Researcher: The target is the 10 kDa chaperonin of a Candidatus Saccharibacteria bacterium: MNIQPMADYIVVQAEEAVSKTASGLYLPGNAQEKPKTAKVVAVGSGVGEVKVGERVIYKNEYEAVNVKVGKEEFTLVYRANIIATVK

The starting binder is a nanobody: QVQLVESGGGSAQPGGSLRLSCAVSGSISNLFSVGWFRQAPGKQRELVARIFASTDTTNYADSVKGRFTISRDNGWNTVYLQSNSLKPEDSAVYYCNVRLINDSIRGVEDYWGQGTQVTVSS

Structure prediction before any mutation:
């Protein structure tokens, strides 16, 4: 893997694309701002509370940075924006 | 270490199908994901499809959604890609990928097969 975050940042990958069920309604605008679940791909040296491989929920506003490495998408999230770990 | 051997590539007509297989051998403890990537001449290697090991959830590139299906056997010894409704732009070398958790580097490590060629006539 080609990306290692600095000290207090975490690299994640979304587990699923946004999907709409045939019976459900998708509300434009709201889906872009919802907290997201993702798998932790890498952690910075200062991050001890979250481990690689864990599922997290994170707030995706302002400090989340979307990047591509070799056309694979990753998101960098500041540690304070991790809302919860999910198992 | 982990060894990956792809098979099932070849030539297809537009609208045709191919089923790719990846034989996975060696130590796969701490599995993060398995998947398929592809690389066309002059382009970067790109994700096609992935299964996350802990949740068994799948992730597809937009260009293949609804046409390709990734699957695996119970033991993670074989990973499949069912490639339907093939288009000329699907022509590429397809690589099997295994991604393992490596806590000592605070990240993951990727393992790759040698690739299998898929050619869809134009």
């Amino acid at each position: 893997m080609n990306i290692q975050p600095m000290a207090d940042y975490i690299v994640v990958q979304a587990e699923e694309a946004v999907s709409k069920t045939a019976s459900g309604l998708y509300l434009p605008g709201n889906a872009q701002e919802k907290p997201k679940t993702a798998k932790v791909v890498a952690v910075g040296s200062g991050v001890g509370e979250v481990k690689v491989g864990e599922r997290v929920i994170y707030k995706n506003e302002y400090e989340a940075v979307n990047v591509k490495v070799g056309k694979e998408e990753f998101t960098l999230v500041y540690r304070a924006n991790i809302i919860a770990t999910v198992k | 270490q982990v060894q990956l051997v792809e098979s099932g590539g070849g030539s297809a007509q537009p609208g045709g199908s191919l089923r790719l297989s990846c034989a996975v051998s060696g130590s796969i403890s701490n599995l993060f994901s398995v998947g398929w990537f592809r690389q066309a001449p002059g382009k970067q290697r790109e994700l096609v499809a992935r299964i996350f090991a802990s949740t068994d959830t799948t992730n597809y590139a937009d260009s293949v959604k609804g046409r390709f299906t990734i699957s695996r056997d119970n033991g993670w010894n074989t990973v499949y890609l069912q490639s339907n409704s093939l288009k000329p732009e699907d022509s590429a070398v397809y690589y099997c990928n295994v991604r393992l958790i490596n806590d000592s580097i605070r990240g993951v490590e990727d393992y790759w097969g040698q690739g299998t060629q898929v050619t869809v006539s134009s």

Numbering sequentially along each chain, where do they meet?

Modeller: Every structure and every verdict on binding here is computed, not measured. The binder's Phe32, in CDR1, lies against the target's Lys39 to Val41 and Gly53. CDR2 meets the target's Ala14, Glu15, Lys39 and Arg55, while CDR3 reaches Met1 and the stretches around Val43 and Val52. The binder's Arg50 and Arg99 form salt bridges with target Glu72, and its framework touches Lys71 and Glu72.

Researcher: The starting nanobody is our working design, and all mutations are in the binder. Does Phe52→Tyr + Arg106→Ile send binding up, down or leave it flat?

Modeller: Sharply down in the prediction, with no reliable pose. Phe52, in CDR2, rests against the target's Ala14, Glu15 and Lys39, where an added hydroxyl may not fit. Arg106, in CDR3, contacts target Val43 and Ser45, and isoleucine lacks its reach and polar tip. Either mutation could be responsible.

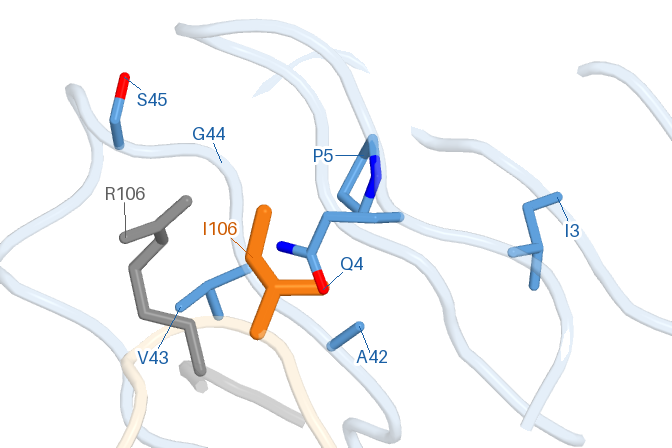
Arg106→Ile overlaid on the earlier pose near target Val43 and Ser45, with the old side chain gray, the new one orange and target residues blue. Throughout, dashed lines are the polar contacts of just the one model drawn; a bond that most other predictions lack is treated as absent in the text.

Researcher: Does binding survive Ser54→Thr + Val108→Thr intact?

Modeller: No, it is predicted to weaken greatly, and the complex is too uncertain to read. Ser54, in CDR2, hydrogen-bonds to target Lys39, and threonine keeps a hydroxyl. In CDR3, though, threonine may put a polar group where Val108 makes nonpolar contact with the target's Met1 and Val41.

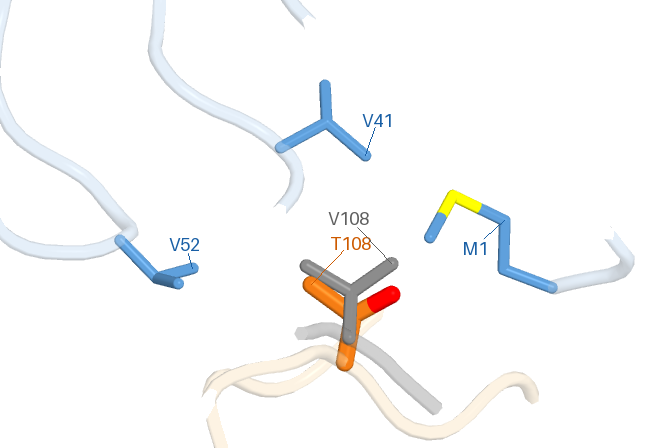
Val108→Thr overlaid on the earlier pose near target Met1 and Val41.

Researcher: Would Arg50→His + Arg99→Gly lose grip on the target?

Modeller: Yes, the modelled grip loosens drastically, leaving no dependable pose. Both arginines pair with target Glu72, and Arg99 also hydrogen-bonds to target Gln13. Histidine is shorter and mostly neutral, and glycine has no side chain, so the charge pairing probably disappears.

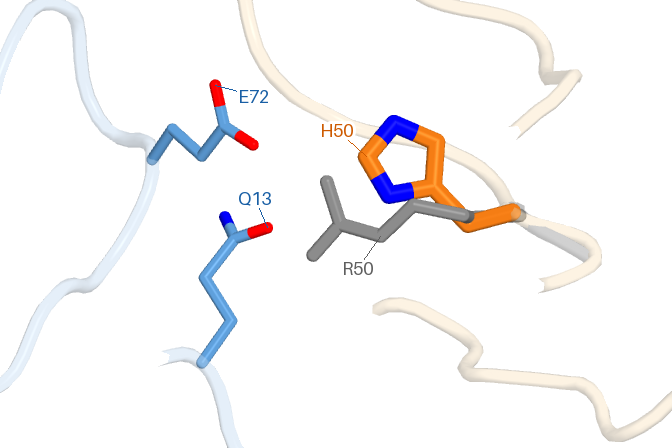
Arg50→His overlaid on the earlier pose near target Gln13 and Glu72.

Researcher: Is Phe52→Lys + Arg99→Lys stronger or weaker?

Modeller: Far weaker, as predicted, with no settled placement. Lysine at 99 keeps the charge but loses arginine's broad hydrogen-bonding tip. At 52 it replaces a ring with a positive charge near target Lys39, which could repel it.

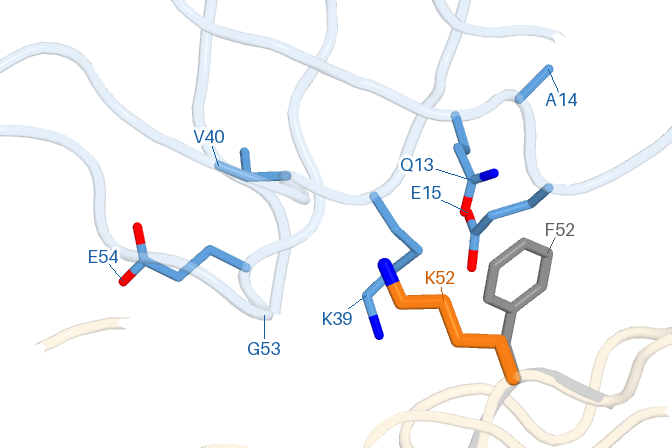
Phe52→Lys overlaid on the earlier pose near target Glu15 and Lys39.

Researcher: Would you label Arg50→His + Phe52→Leu a gain, a loss or neutral?

Modeller: A large predicted loss, without a trustworthy pose. Leucine keeps position 52 nonpolar but lacks the flat ring, while histidine probably gives up Arg50's salt bridge to target Glu72.

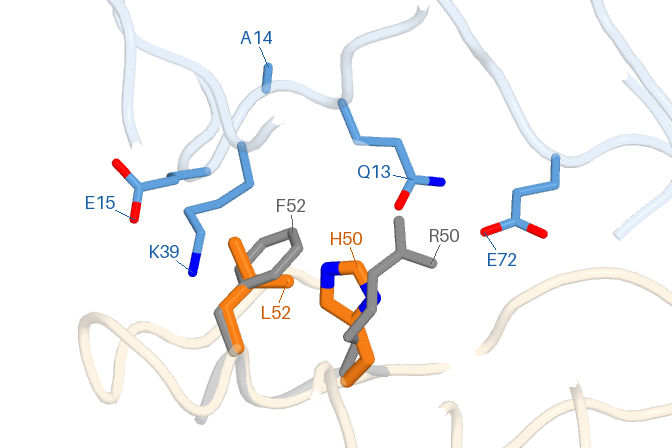
Phe52→Leu + Arg50→His overlaid on the earlier pose near target Glu15, Lys39 and Glu72.

Researcher: Would I regret ordering Arg99→Ile + Gly107→Thr?

Modeller: Probably; predicted binding is much worse, and the docking is unresolved. Isoleucine cannot replace Arg99's polar bonds to the target's Gln13 and Glu72. Gly107, in CDR3, only grazes the target's Val41, Ala42 and Val52, but a branched residue could change the loop's shape.

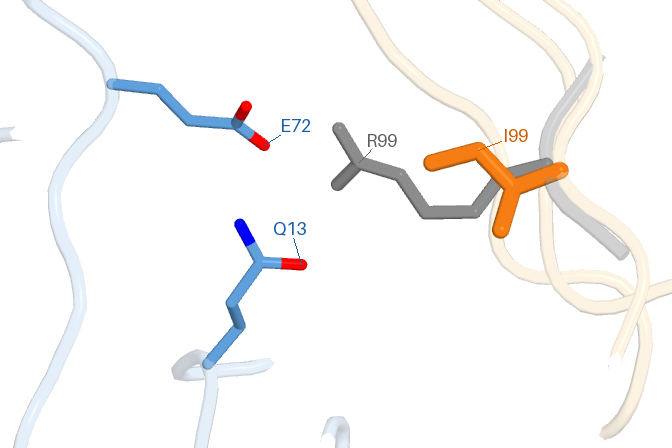
Arg99→Ile overlaid on the earlier pose near target Gln13 and Glu72.

Researcher: Up, down or flat for Phe52→His + Asp110→Gly?

Modeller: Computed binding is far down, with no convincing pose. Histidine offers a smaller, more polar ring than phenylalanine. Asp110, in CDR3, just brushes target Met1, so its contacts explain little, although glycine might make the loop floppier.

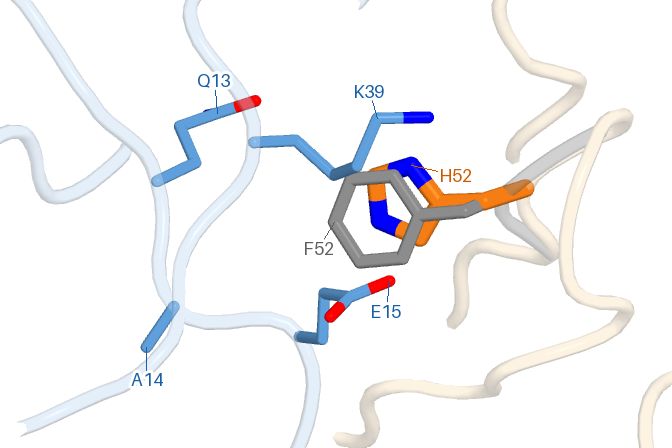
Phe52→His overlaid on the earlier pose near target Ala14, Glu15 and Lys39.

Researcher: Does binding come through Phe52→Tyr + Thr57→Ile intact?

Modeller: No, it is expected to weaken severely, and the placement is uncertain. Thr57, in CDR2, hardly meets target Glu15, so suspicion falls on the tyrosine. Every replacement of Phe52 has fared badly, suggesting a particular fit, though each came with another mutation.

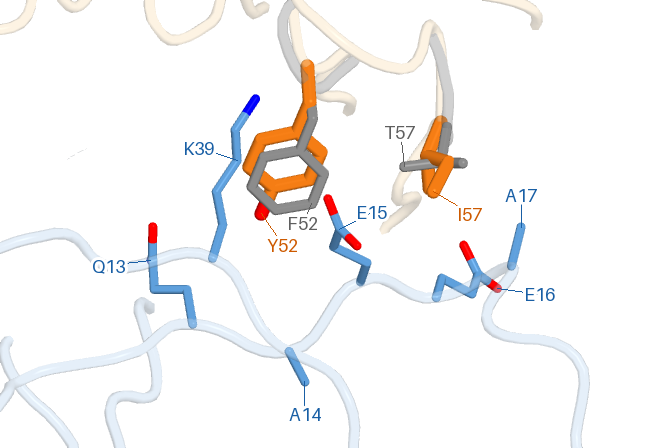
Phe52→Tyr + Thr57→Ile near target Glu15, Glu16 and Lys39.

Researcher: Would Ser54→Asp + Gly107→Met lose grip?

Modeller: No, the predicted grip tightens, and this becomes the working design. Asp54 turns serine's hydrogen bond with target Lys39 into a salt bridge. Met107 reaches the target's Gln4 and Ala42, adding contact that glycine could not, and binder Val108 gains a backbone hydrogen bond with target Val41.

These gains appear to outweigh the lost contacts of binder Phe32 with target Val40, binder Thr55 with target Arg55, and binder Arg99 with target Gln13. Neither mutation can take the credit alone.

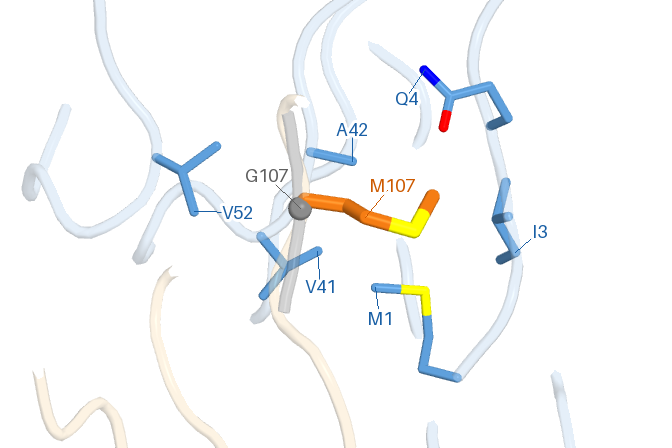
Gly107→Met near target Gln4, Val41 and Ala42.

Researcher: Stronger or weaker with Arg106→Tyr + Asp110→Asn?

Modeller: Weaker in the model. Tyr106 keeps the backbone bond to target Val43 but loses contact with Ser45. In the working design Asp110 hydrogen-bonds to the backbone of target Met1, whereas neutral asparagine only skims Met1 and Asn2. A new salt bridge from binder Asp54 to target Arg55 apparently cannot compensate.

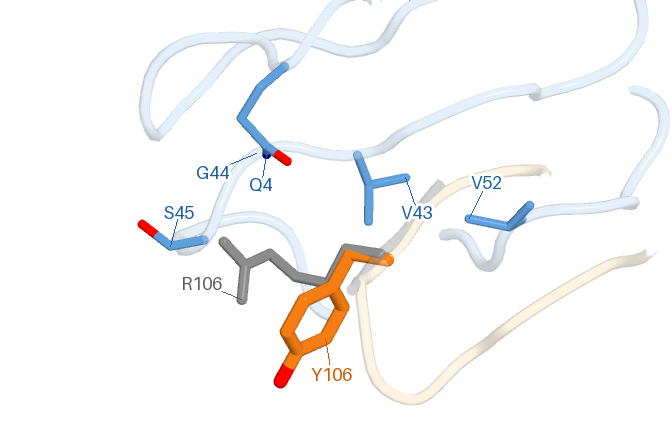
Arg106→Tyr near target Val43, Gly44 and Ser45.

Researcher: Gain, loss or neutral for Met107→Tyr + Val108→Leu?

Modeller: A heavy computed loss, with no credible pose. Met107 lies against the target's Gln4 and Ala42, and Val108 against its Val41. A rigid ring beside a longer aliphatic side chain may crowd this patch and disturb the backbone pairing.

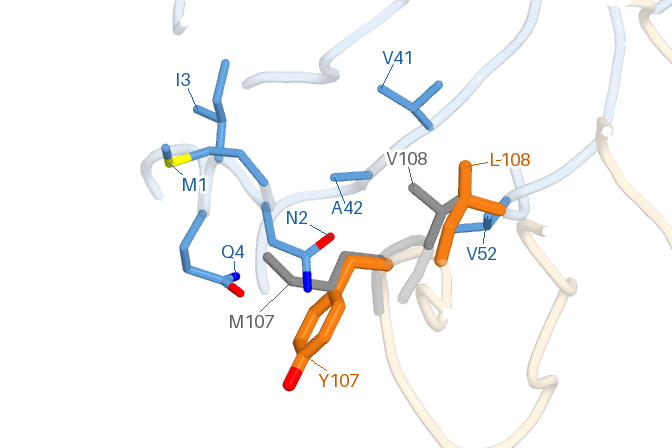
Met107→Tyr + Val108→Leu near target Gln4, Val41 and Ala42.

Researcher: Is Phe32→Leu + Arg106→Lys an order I'd regret?

Modeller: Probably, since predicted binding gets worse. Leu32 still touches target Lys39 but loses Val41 and Gly53. Lys106 holds on to target Val43 and trades packing against Ser45 for a hydrogen bond to its backbone, while binder Arg99 regains target Gln13. The missing ring at 32 seems the likelier cost.

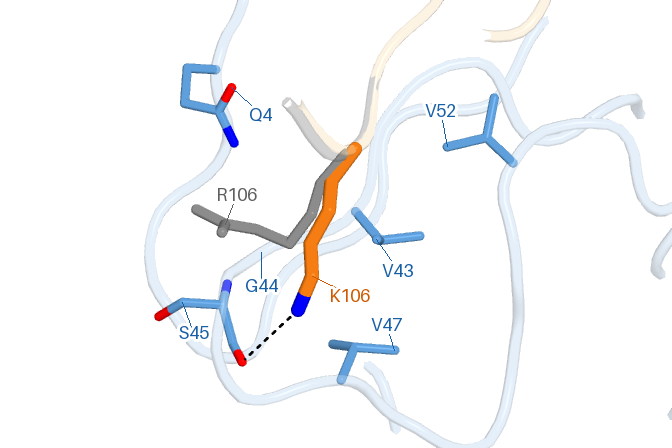
Arg106→Lys near target Val43, Ser45 and Val47.

Researcher: Does Ile101→Met + Val108→Asp move binding up, down or not at all?

Modeller: Steeply down in the prediction, and no pose can be trusted. Ile101, in CDR3, covers the target's Val52 and Gly53, and methionine at least stays nonpolar. Aspartate at 108 would press a charge against target Val41, which is probably more costly.

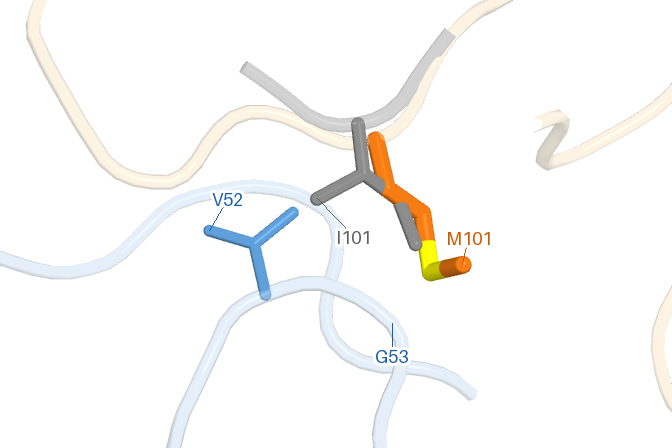
Ile101→Met overlaid on the earlier pose near target Val52 and Gly53.

Researcher: Does binding survive Arg99→Tyr + Ile101→Thr?

Modeller: Not intact; it is predicted to weaken. Tyr99 touches and hydrogen-bonds to target Glu72 but cannot form a salt bridge. The smaller Thr101 keeps target Val52 and loses Gly53. Binder Phe32 regains target Val40, and binder Arg45 replaces Glu46 against target Lys71, but these shifts do not seem to make up the difference.

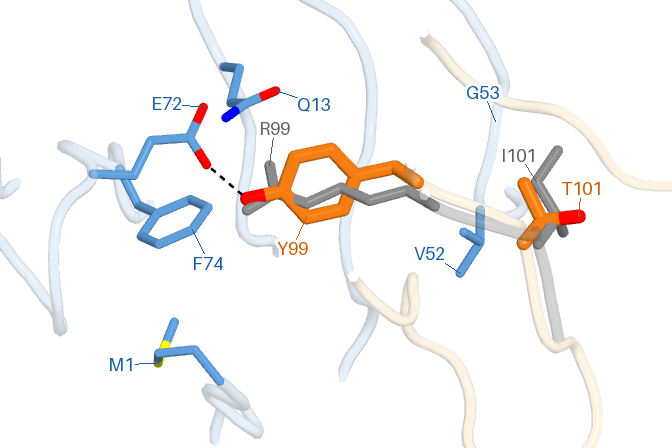
Arg99→Tyr + Ile101→Thr near target Val52, Gly53 and Glu72.

Researcher: Would Thr57→Trp + Ile101→Phe loosen the grip?

Modeller: No, the modelled grip tightens, making this the working design. Thr57 had no stable contact, whereas tryptophan spreads across the target's Glu15, Glu16 and Ala17. Phe101 keeps the target's Val52 and Gly53 and adds Lys39. Even charged residues have carbon stretches that a ring can cover, which may explain the pair's benefit.

Binder Phe32 also gives up target Gly53 while gaining Gln13 and Glu15, and binder Leu47 meets target Lys71.

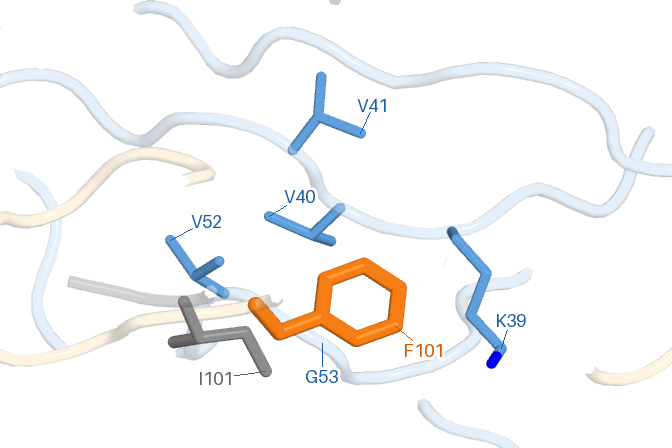
Ile101→Phe near target Lys39, Val52 and Gly53.

Researcher: Is Phe32→Lys + Arg106→Lys stronger or weaker?

Modeller: Predicted to be much weaker, with no clear docking. Lysine at 32 removes the ring lying against the target's Gln13, Glu15, Lys39 and Val41, and brings like charge toward Lys39. Arg106 now hydrogen-bonds to the backbone of target Gly44 and Val47, an arrangement lysine may not reproduce.

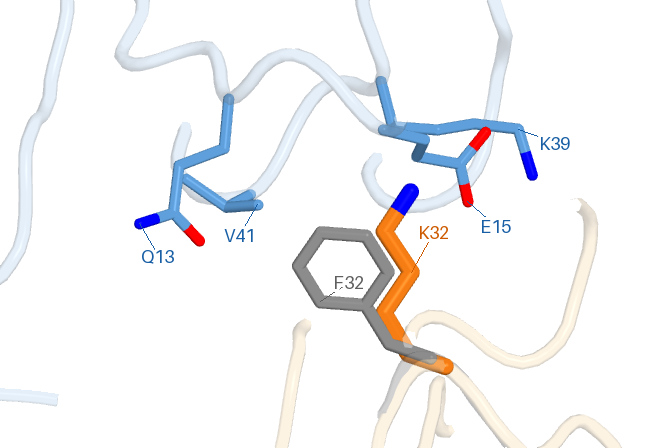
Phe32→Lys overlaid on the earlier pose near target Gln13, Glu15, Lys39 and Val41.

Researcher: And Phe32→Leu + Asp110→Asn: gain, loss or neutral?

Modeller: A large predicted loss, with the pose in doubt. Each mutation shed contacts in an earlier step, leucine with target Val41 and asparagine with the backbone of target Met1. The same may happen together here.

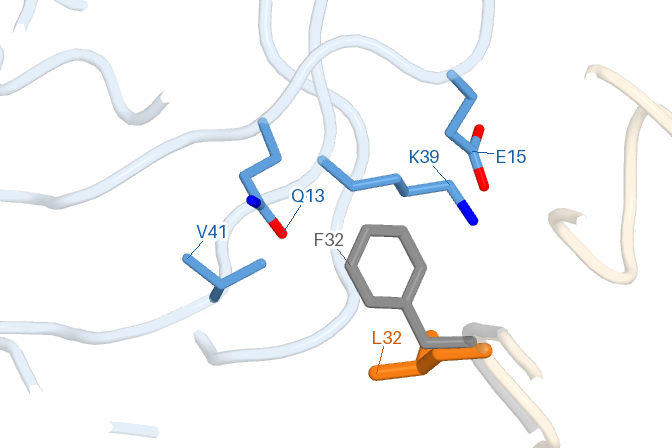
Phe32→Leu overlaid on the earlier pose near target Gln13, Glu15, Lys39 and Val41.

Researcher: Which design comes out best?

Modeller: The one carrying Ser54→Asp + Thr57→Trp + Ile101→Phe + Gly107→Met: QVQLVESGGGSAQPGGSLRLSCAVSGSISNLFSVGWFRQAPGKQRELVARIFADTDWTNYADSVKGRFTISRDNGWNTVYLQSNSLKPEDSAVYYCNVRLFNDSIRMVEDYWGQGTQVTVSS

It is predicted to bind far better than the starting nanobody, although confidence in its interface is only moderate.

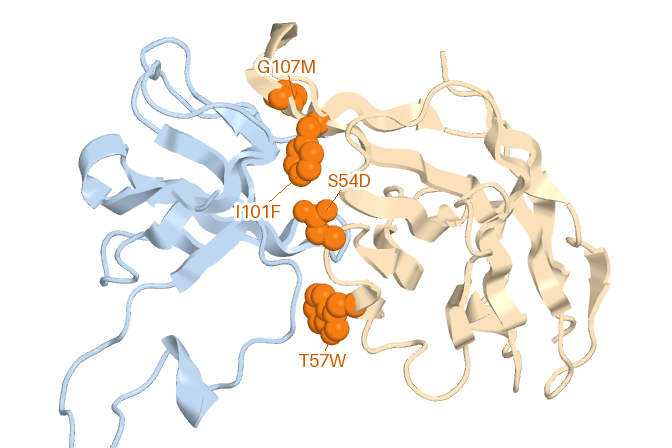
The final complex, with the target pale blue, the binder pale orange and the side chains that differ from the start as orange spheres.

Researcher: So what does this target want from a binder?

Modeller: The predictions favor broad aromatic contact supported by matched charges. That means phenylalanines at binder positions 32, 52 and 101, around the target's Glu15, Lys39, Val41 and Val52, and tryptophan at 57 over its Glu15 to Ala17. They favor arginines at 50 and 99 for target Glu72, and aspartate at 54 for the target's Lys39 and Arg55, despite the like charge of nearby Glu15.

Along CDR3, they favor Arg106 bonding to the target's backbone around Val43, flexible Met107 against its Gln4 and Ala42, compact nonpolar Val108 against its Val41, and Asp110 bonding to its Met1.

They argue against replacing the rings at 32 and 52, giving up those arginines, or making 108 polar or bulkier. Because every step paired its mutations, these preferences remain inferences about individual positions.